# Mutations in an antibody Fv modelled against a limonene-1,2-epoxide hydrolase domain-containing protein

The target is a limonene-1,2-epoxide hydrolase domain-containing protein from Alphaproteobacteria.

Target sequence (residues cited without a prefix): MMTNRDQALAFIELWSRRDLDAILAAMTDDCFYHNIPWPPLVGRDAIREGLAMFVGDAEAIDWRVLHAAETPDGAVLTERLDRFLIKGQWIEMPVMGTFELRDGLIARWRDYFDAAQFQQAMAALA

Starting Fv (heavy chain H: and light chain L:, each numbered sequentially): VH: QITLKESGPTLVKPTQTLTLTCTVSGFSVSRALMNWIRQPPGKALEWLGVIFVYGLKLYNAAFMSRLTITKDNSKNQVVLTMNNMDPVDTATYYCARYAVRGNGLFFGYWGQGTLVTVSS VL: DIQMTQSPSSLSASVGDRVTITCKASQDISSRLAWYQQKPGKAPKLLIYDASKLQTGVPDRFSGSGYGTDFTFTISSLQPEDIATYFCQQYKSADRTFGQGTKLEIK

Here is the predicted structure of the unmutated complex.
Amino acid sequence: MMTNRDQALAFIELWSRRDLDAILAAMTDDCFYHNIPWPPLVGRDAIREGLAMFVGDAEAIDWRVLHAAETPDGAVLTERLDRFLIKGQWIEMPVMGTFELRDGLIARWRDYFDAAQFQQAMAALA
Amino acid sequence: QITLKESGPTLVKPTQTLTLTCTVSGFSVSRALMNWIRQPPGKALEWLGVIFVYGLKLYNAAFMSRLTITKDNSKNQVVLTMNNMDPVDTATYYCARYAVRGNGLFFGYWGQGTLVTVSS
Amino acid sequence: DIQMTQSPSSLSASVGDRVTITCKASQDISSRLAWYQQKPGKAPKLLIYDASKLQTGVPDRFSGSGYGTDFTFTISSLQPEDIATYFCQQYKSADRTFGQGTKLEIK
Repeated sequence: MMTNRDQALAFIELWSRRDLDAILAAMTDDCFYHNIPWPPLVGRDAIREGLAMFVGDAEAIDWRVLHAAETPDGAVLTERLDRFLIKGQWIEMPVMGTFELRDGLIARWRDYFDAAQFQQAMAALA
Repeated sequence: QITLKESGPTLVKPTQTLTLTCTVSGFSVSRALMNWIRQPPGKALEWLGVIFVYGLKLYNAAFMSRLTITKDNSKNQVVLTMNNMDPVDTATYYCARYAVRGNGLFFGYWGQGTLVTVSS
Repeated sequence: DIQMTQSPSSLSASVGDRVTITCKASQDISSRLAWYQQKPGKAPKLLIYDASKLQTGVPDRFSGSGYGTDFTFTISSLQPEDIATYFCQQYKSADRTFGQGTKLEIK
């Protein structure tokens, strides 16, 4: 049986395939997804709209897990370097993320990052 | 019924700033990826830029120095501002919403367009 | 930028004819291509996405095919209401680019 840590890492690896349907299928139907600098998204329909740009406009996605740990109550904590190839240029974002699972699916996902750094990187692509 | 409608001036003098407003109904701009696209007479459509759900923006590099896209979620509007207009900027300007299918983002819903003429 | 070369630029055909329009991409876009119809003075309308998939509500006389760089749009039996300009658009890259369009006229 895979640990919650192993399941979260497998979920992160799905992003390299840029398969939004597979990503959403790995979440609960009521999943709480929160990019902390921005308002949260709840449920697969809202999450699809919020993720569409990253999956649809990125030519490649390469999310690198630097560290991962599982807490005694089963939460997964990750330190990542999330890389997106957009308009021929790699955008790299340091991210701390948390994952909580229910029945082998992602039920809650929070990512902590510098929104100004991300906005500046996106603006440089213009 | 989803509708998008561009509004603003139809005649602009060289060097002036163009401001166009896209008013939408049938969906919320807070939950949509909104684009501006133009078509010069007799030429291909040109994508200008997009404003995303979170308010992040991507612009076509050829226009980035003169172009601003903003949105007002409370009015359900997206606004294009383009500085330093020139006669070559004469075009029909459209707003459009991305449709999301699988991994694809393409223009599922379009406004009717507004012709902007730039001349002295 | 990915250049989209569309041909022909215009075409005349009779009601009932099979009409074919082509689009060529300057680099591999896999199946990330859409086709639009635009009637004079009207909003563009999405007909086909992912090169071959019909948008809901679009008559099945419209079809598309292709993968990679070469794409074809077909009207199997031209109807009077099909007078319009048709154009392709790639969405492989964030910098969406369009073909110049094909103006279709009856007779």

All structures and binding outcomes described here are computational predictions, not experimental measurements.

## Candidate 1: H:R31→Y

H:R31→Y, in CDR-H1, is predicted to be neutral. The arginine rests against A46, whereas the tyrosine lies against L41. Elsewhere, H:L56 reaches F54 and H:L105 leaves G56. These exchanges appear to offset one another, and the starting design remains the current lead.

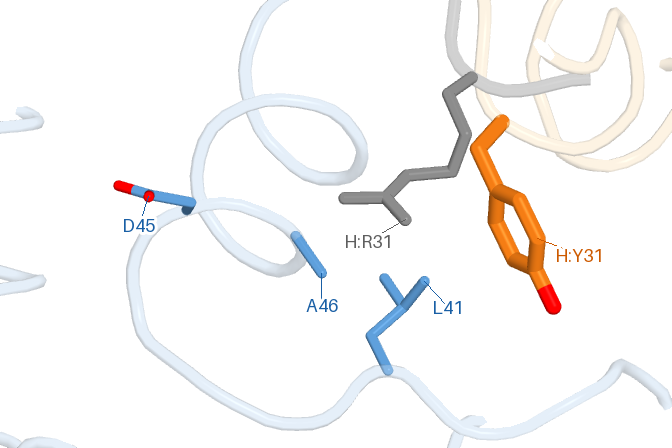
H:R31→Y, with the old side chain in gray, the new one in orange, and target residues L41, D45 and A46 in blue. Throughout, dashed lines are the polar contacts of just the one model drawn; the text counts only contacts that most of the models share.

## Candidate 2: H:G102→S

With H:G102→S in CDR-H3, the modelled interface improves. Glycine only grazes L20 and D21, while serine packs against D21 and forms a hydrogen bond with D19. A small hydroxyl side chain plausibly suits this acidic patch. The gain comes despite the loss of the H:R31 contact with A46 and of hydrogen bonds from H:N103 and L:R32 to the backbones of R18 and G56, respectively. This candidate becomes the current lead.

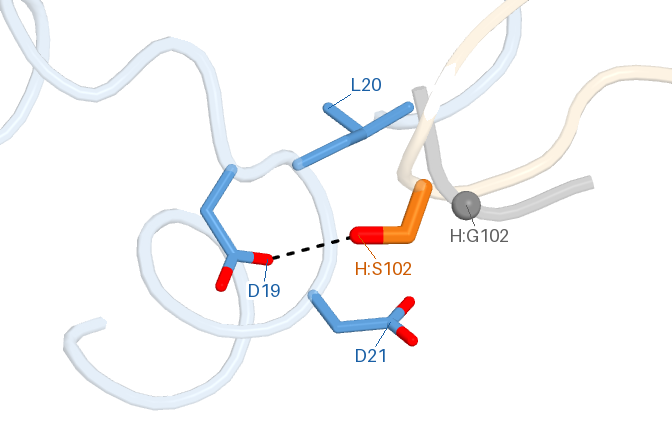
H:G102→S beside target residues D19, L20 and D21.

## Candidate 3: H:V100→F

The CDR-H3 mutation H:V100→F is predicted to destabilize the complex substantially. Valine sits against the helical residues R48 and A52; phenylalanine keeps A52 but trades R48 for L20. H:L105 gains contact with D57, and H:S102 loses its hydrogen bond to D19. The ring may be too large to fit without displacing the loop, and valine is retained.

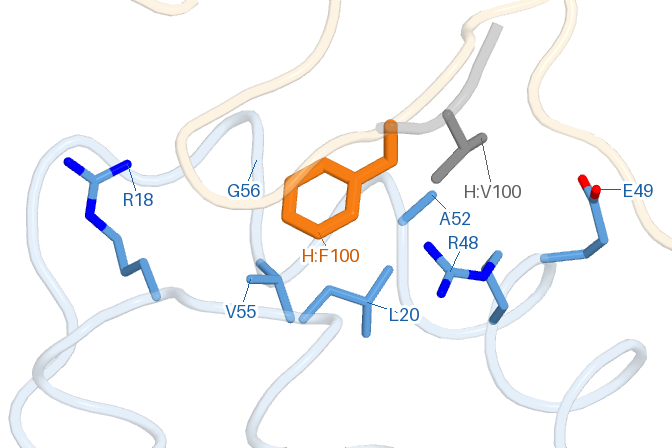
H:V100→F among target residues including L20, R48 and A52.

## Candidate 4: H:V100→E

The Fv carrying H:V100→E is predicted to bind much more weakly than the current lead. It cannot be placed reliably on the target, so its contacts are unknown. Although R48 might seem a partner for glutamate, a charged group is probably a poor substitute for valine's nonpolar packing against R48 and A52. The mutation is dropped.

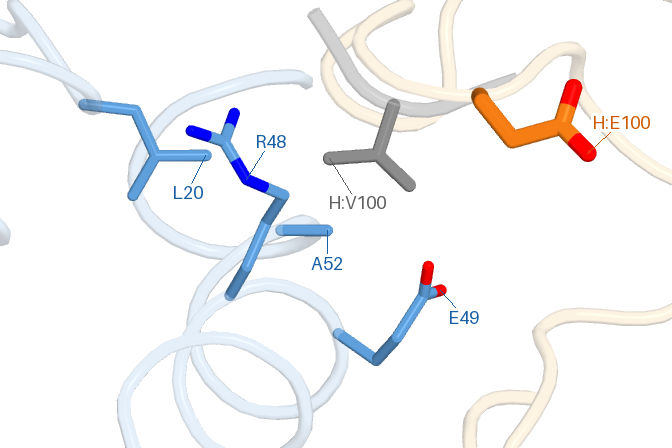
H:V100→E superimposed on the earlier design's pose, with target residues L20, R48, E49 and A52.

## Candidate 5: H:R101→Y

H:R101→Y, also in CDR-H3, is predicted to be deleterious and is not kept. Arginine makes only marginal contact with L20 and R48, and tyrosine merely brushes R48, so direct contacts explain little. The adjacent H:S102 loses its hydrogen bond to D19, which suggests an indirect effect on the loop.

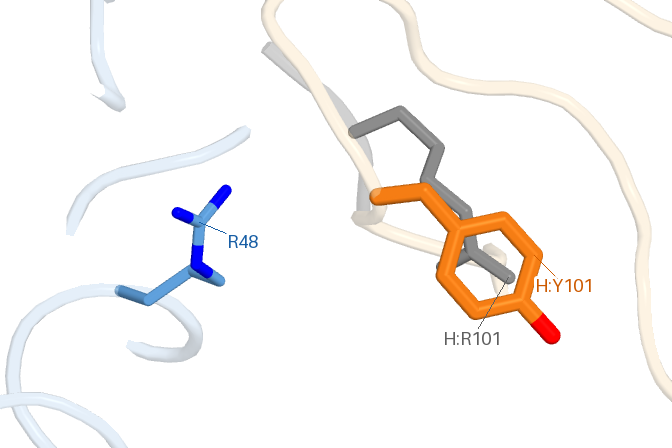
H:R101→Y near target residue R48.

## Candidate 6: H:V53→Y

The modelled interface deteriorates sharply with H:V53→Y in CDR-H2. Valine lies against E49 on the target helix, whereas the tyrosine variant has no dependable binding orientation. Insufficient room for an aromatic ring is one possible cause. The current lead is unchanged.

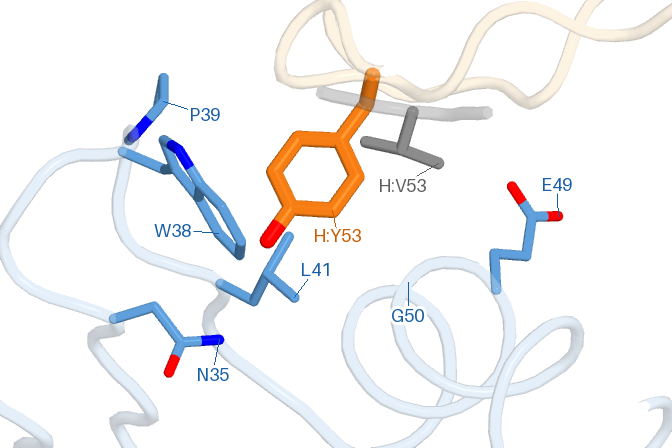
H:V53→Y with target residues including W38, L41, E49 and G50.

## Candidate 7: H:Y54→L/H:L56→W

Together, the CDR-H2 mutations H:Y54→L/H:L56→W are predicted to be strongly deleterious. At H:54, leucine retains W38 but lacks the tyrosine's contact with L41. At H:56, tryptophan retains W38, F118 and Q119 but, despite its size, loses M53. Reduced coverage of this hydrophobic surface may explain the result, although the two effects cannot be separated. Neither mutation is carried forward.

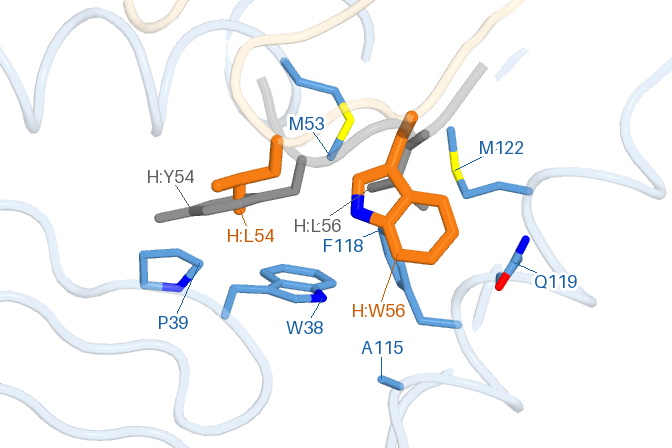
H:Y54→L/H:L56→W with target residues including W38, M53, F118 and Q119.

## Candidate 8: H:R97→N

H:R97→N, at the base of CDR-H3, is predicted to weaken binding greatly. Arginine forms a salt bridge with E49, while the shorter, uncharged asparagine makes no persistent contact with the target. The charge pair therefore appears to be an important anchor, and arginine stays.

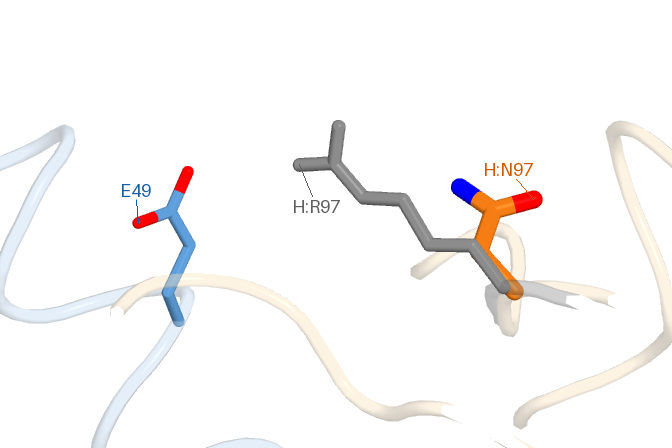
H:R97→N and target residue E49.

## Candidate 9: H:Y54→N/H:Y59→Q

The CDR-H2 pair H:Y54→N/H:Y59→Q is predicted to destabilize the complex. In the current lead, H:Y54 covers W38 and L41, and H:Y59 makes a backbone hydrogen bond with K87. The variant docks differently, with H:N54 against the target's L105 and H:Q59 just reaching R17. Loss of aromatic packing could favor this rearrangement, but neither mutation is tested alone. Both are discarded.

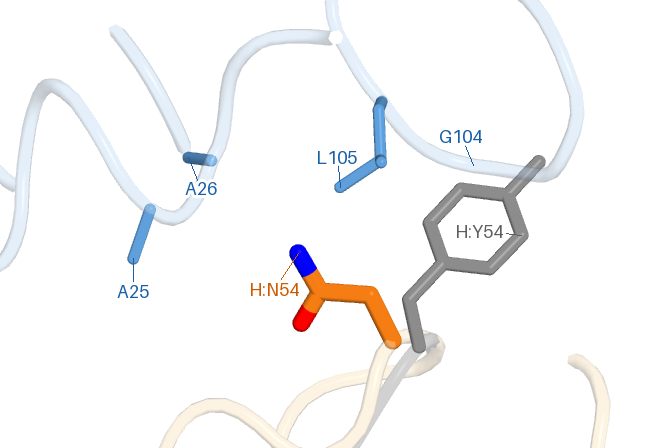
H:Y54→N, with the previous binder superimposed on the new pose, near target residues A25, A26, G104 and L105.

## Candidate 10: H:Y54→W/H:L105→M

With H:Y54→W/H:L105→M, in CDR-H2 and CDR-H3, the Fv is predicted to bind more tightly. Tryptophan preserves the contacts with W38 and L41, extends to Y33, G50 and F54, and forms a hydrogen bond with the P39 backbone. Methionine touches A52 and G56, as leucine did.

The indole, which combines a broad nonpolar face with a hydrogen bond donor, appears well matched to this aromatic patch, although its contribution is not isolated from the methionine's. H:R31 also regains A46, while H:S102 loses its bond to D19, suggesting that this bond is dispensable. Both mutations enter the current lead.

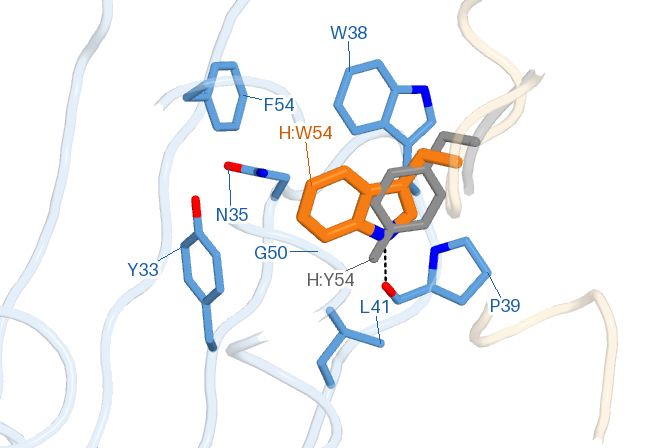
H:Y54→W among target residues including Y33, W38, P39, L41 and F54.

## Candidate 11: H:W54→D/L:R32→Y

H:W54→D/L:R32→Y is predicted to be highly deleterious, and no reliable model of the complex emerges. Replacing L:R32 in CDR-L1 removes a positive charge close to R18, which could in principle relieve repulsion. However, aspartate at H:54 substitutes a small charged group for the indole on a hydrophobic patch. That loss may dominate, but the paired result cannot establish it. The current lead stands.

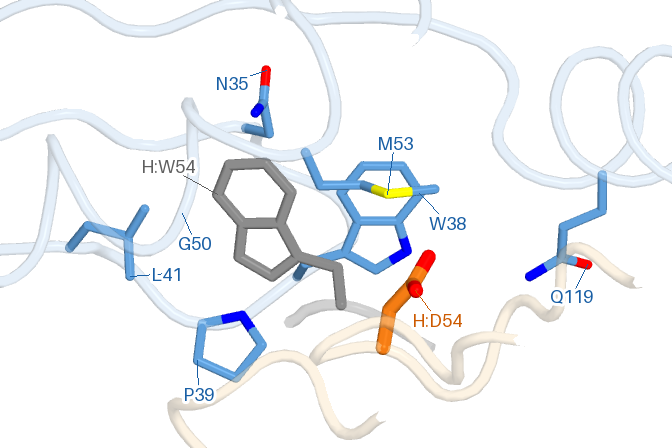
H:W54→D with target residues including W38, P39, L41 and G50.

## Candidate 12: H:L33→Y

On introduction of H:L33→Y in CDR-H1, the modelled interface deteriorates. Leucine contacts E49 and A52; tyrosine instead lies against M53 and forms hydrogen bonds with the backbones of E49, G50 and M53. In addition, H:F52 reaches M122 and H:K57 gains a backbone hydrogen bond with Q119. These added contacts do not explain the decline, though accommodating a larger, more polar side chain against the helix may carry a cost. Leucine is retained.

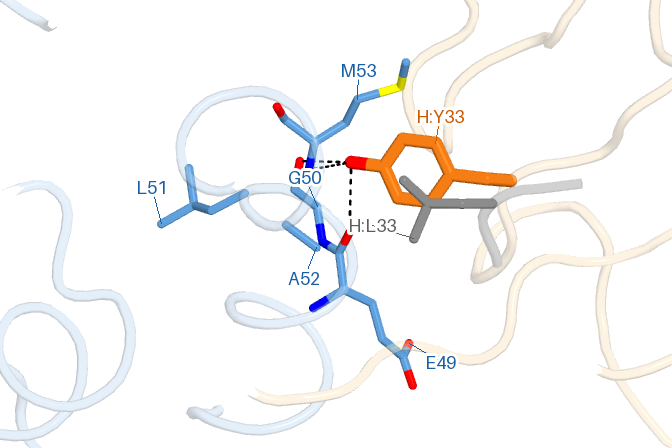
H:L33→Y beside target residues E49 through M53.

## Candidate 13: H:V100→R

H:V100→R is predicted to destabilize the complex severely and is not adopted. Arginine gives up the valine's contacts with R48 and A52 and forms a salt bridge with E49. Meanwhile, H:R97 loses its own bridge to E49, H:L33 leaves that residue, and H:L58 leaves M122. New H:N103 contacts with V55 and the R18 backbone do not compensate.

The added arginine seems to compete for an acid that is already paired. Because aromatic, acidic and basic replacements all fare much worse, H:100 probably requires a compact nonpolar side chain.

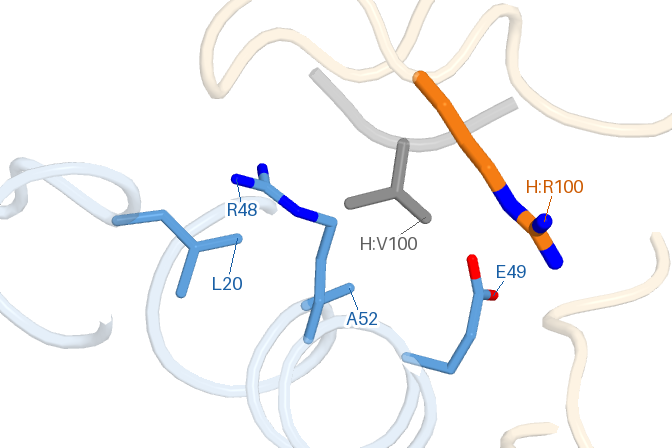
H:V100→R with target residues L20, R48, E49 and A52.

## Candidate 14: H:F52→D

H:F52→D, in CDR-H2, is predicted to be strongly beneficial. Both side chains contact M53, and the differences arise around them: H:L33 and H:L58 now reach M53, and H:L56 reaches F54. H:L33 loses A52, and H:M105 loses G56. Removing the ring may let the surrounding leucines close around M53 and F54. Aspartate forms no salt bridge with the target, so its smaller size is a likelier explanation than its charge. This candidate becomes the current lead.

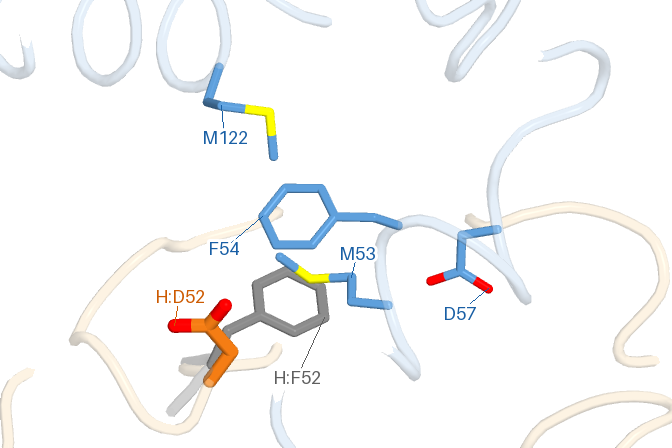
H:F52→D with target residues M53, F54, D57 and M122.

## Final design: H:F52→D/H:Y54→W/H:G102→S/H:L105→M

Candidate 14 is the best design overall and is predicted to bind much more tightly than the starting Fv.

Final sequence: VH: QITLKESGPTLVKPTQTLTLTCTVSGFSVSRALMNWIRQPPGKALEWLGVIDVWGLKLYNAAFMSRLTITKDNSKNQVVLTMNNMDPVDTATYYCARYAVRSNGMFFGYWGQGTLVTVSS VL: DIQMTQSPSSLSASVGDRVTITCKASQDISSRLAWYQQKPGKAPKLLIYDASKLQTGVPDRFSGSGYGTDFTFTISSLQPEDIATYFCQQYKSADRTFGQGTKLEIK

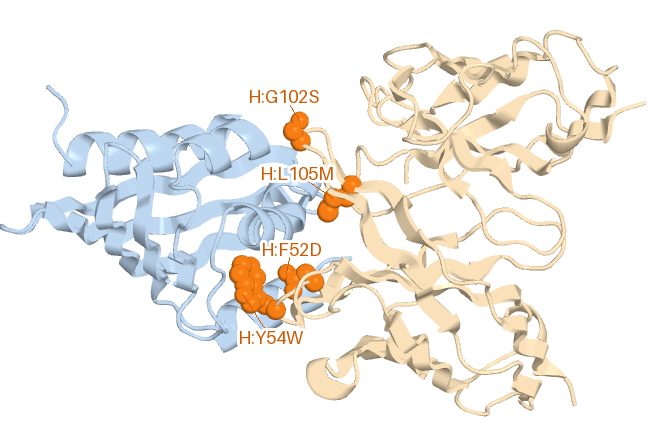
The final complex, with the target in pale blue, the Fv in pale orange, and side chains that differ from the start as orange spheres.

The predictions favor a binder that covers the hydrophobic surface around W38, L41, M53 and F54. Tryptophan is the preferred residue among those tried at H:54, supported by leucines at H:33, H:56 and H:58, the latter two extending to F118 and M122, respectively. Compact side chains suit the positions against the R48–F54 helical stretch: aspartate at H:52 and valine at H:53 and H:100. Serine is favored over glycine at H:102, beside D21. Methionine at H:105 covers A52 and M53, although its separate benefit is unknown.

Salt bridges complete the modelled interface. Arginine at H:97 should remain paired with E49, while the L:D95–K87 and L:R96–D57 pairs are present but untested by mutation. The predictions disfavor bulky rings at H:33, H:52, H:53 and H:100, either charge at H:100, and tyrosine at H:101. On the evidence of paired mutations only, they also disfavor smaller side chains at H:54.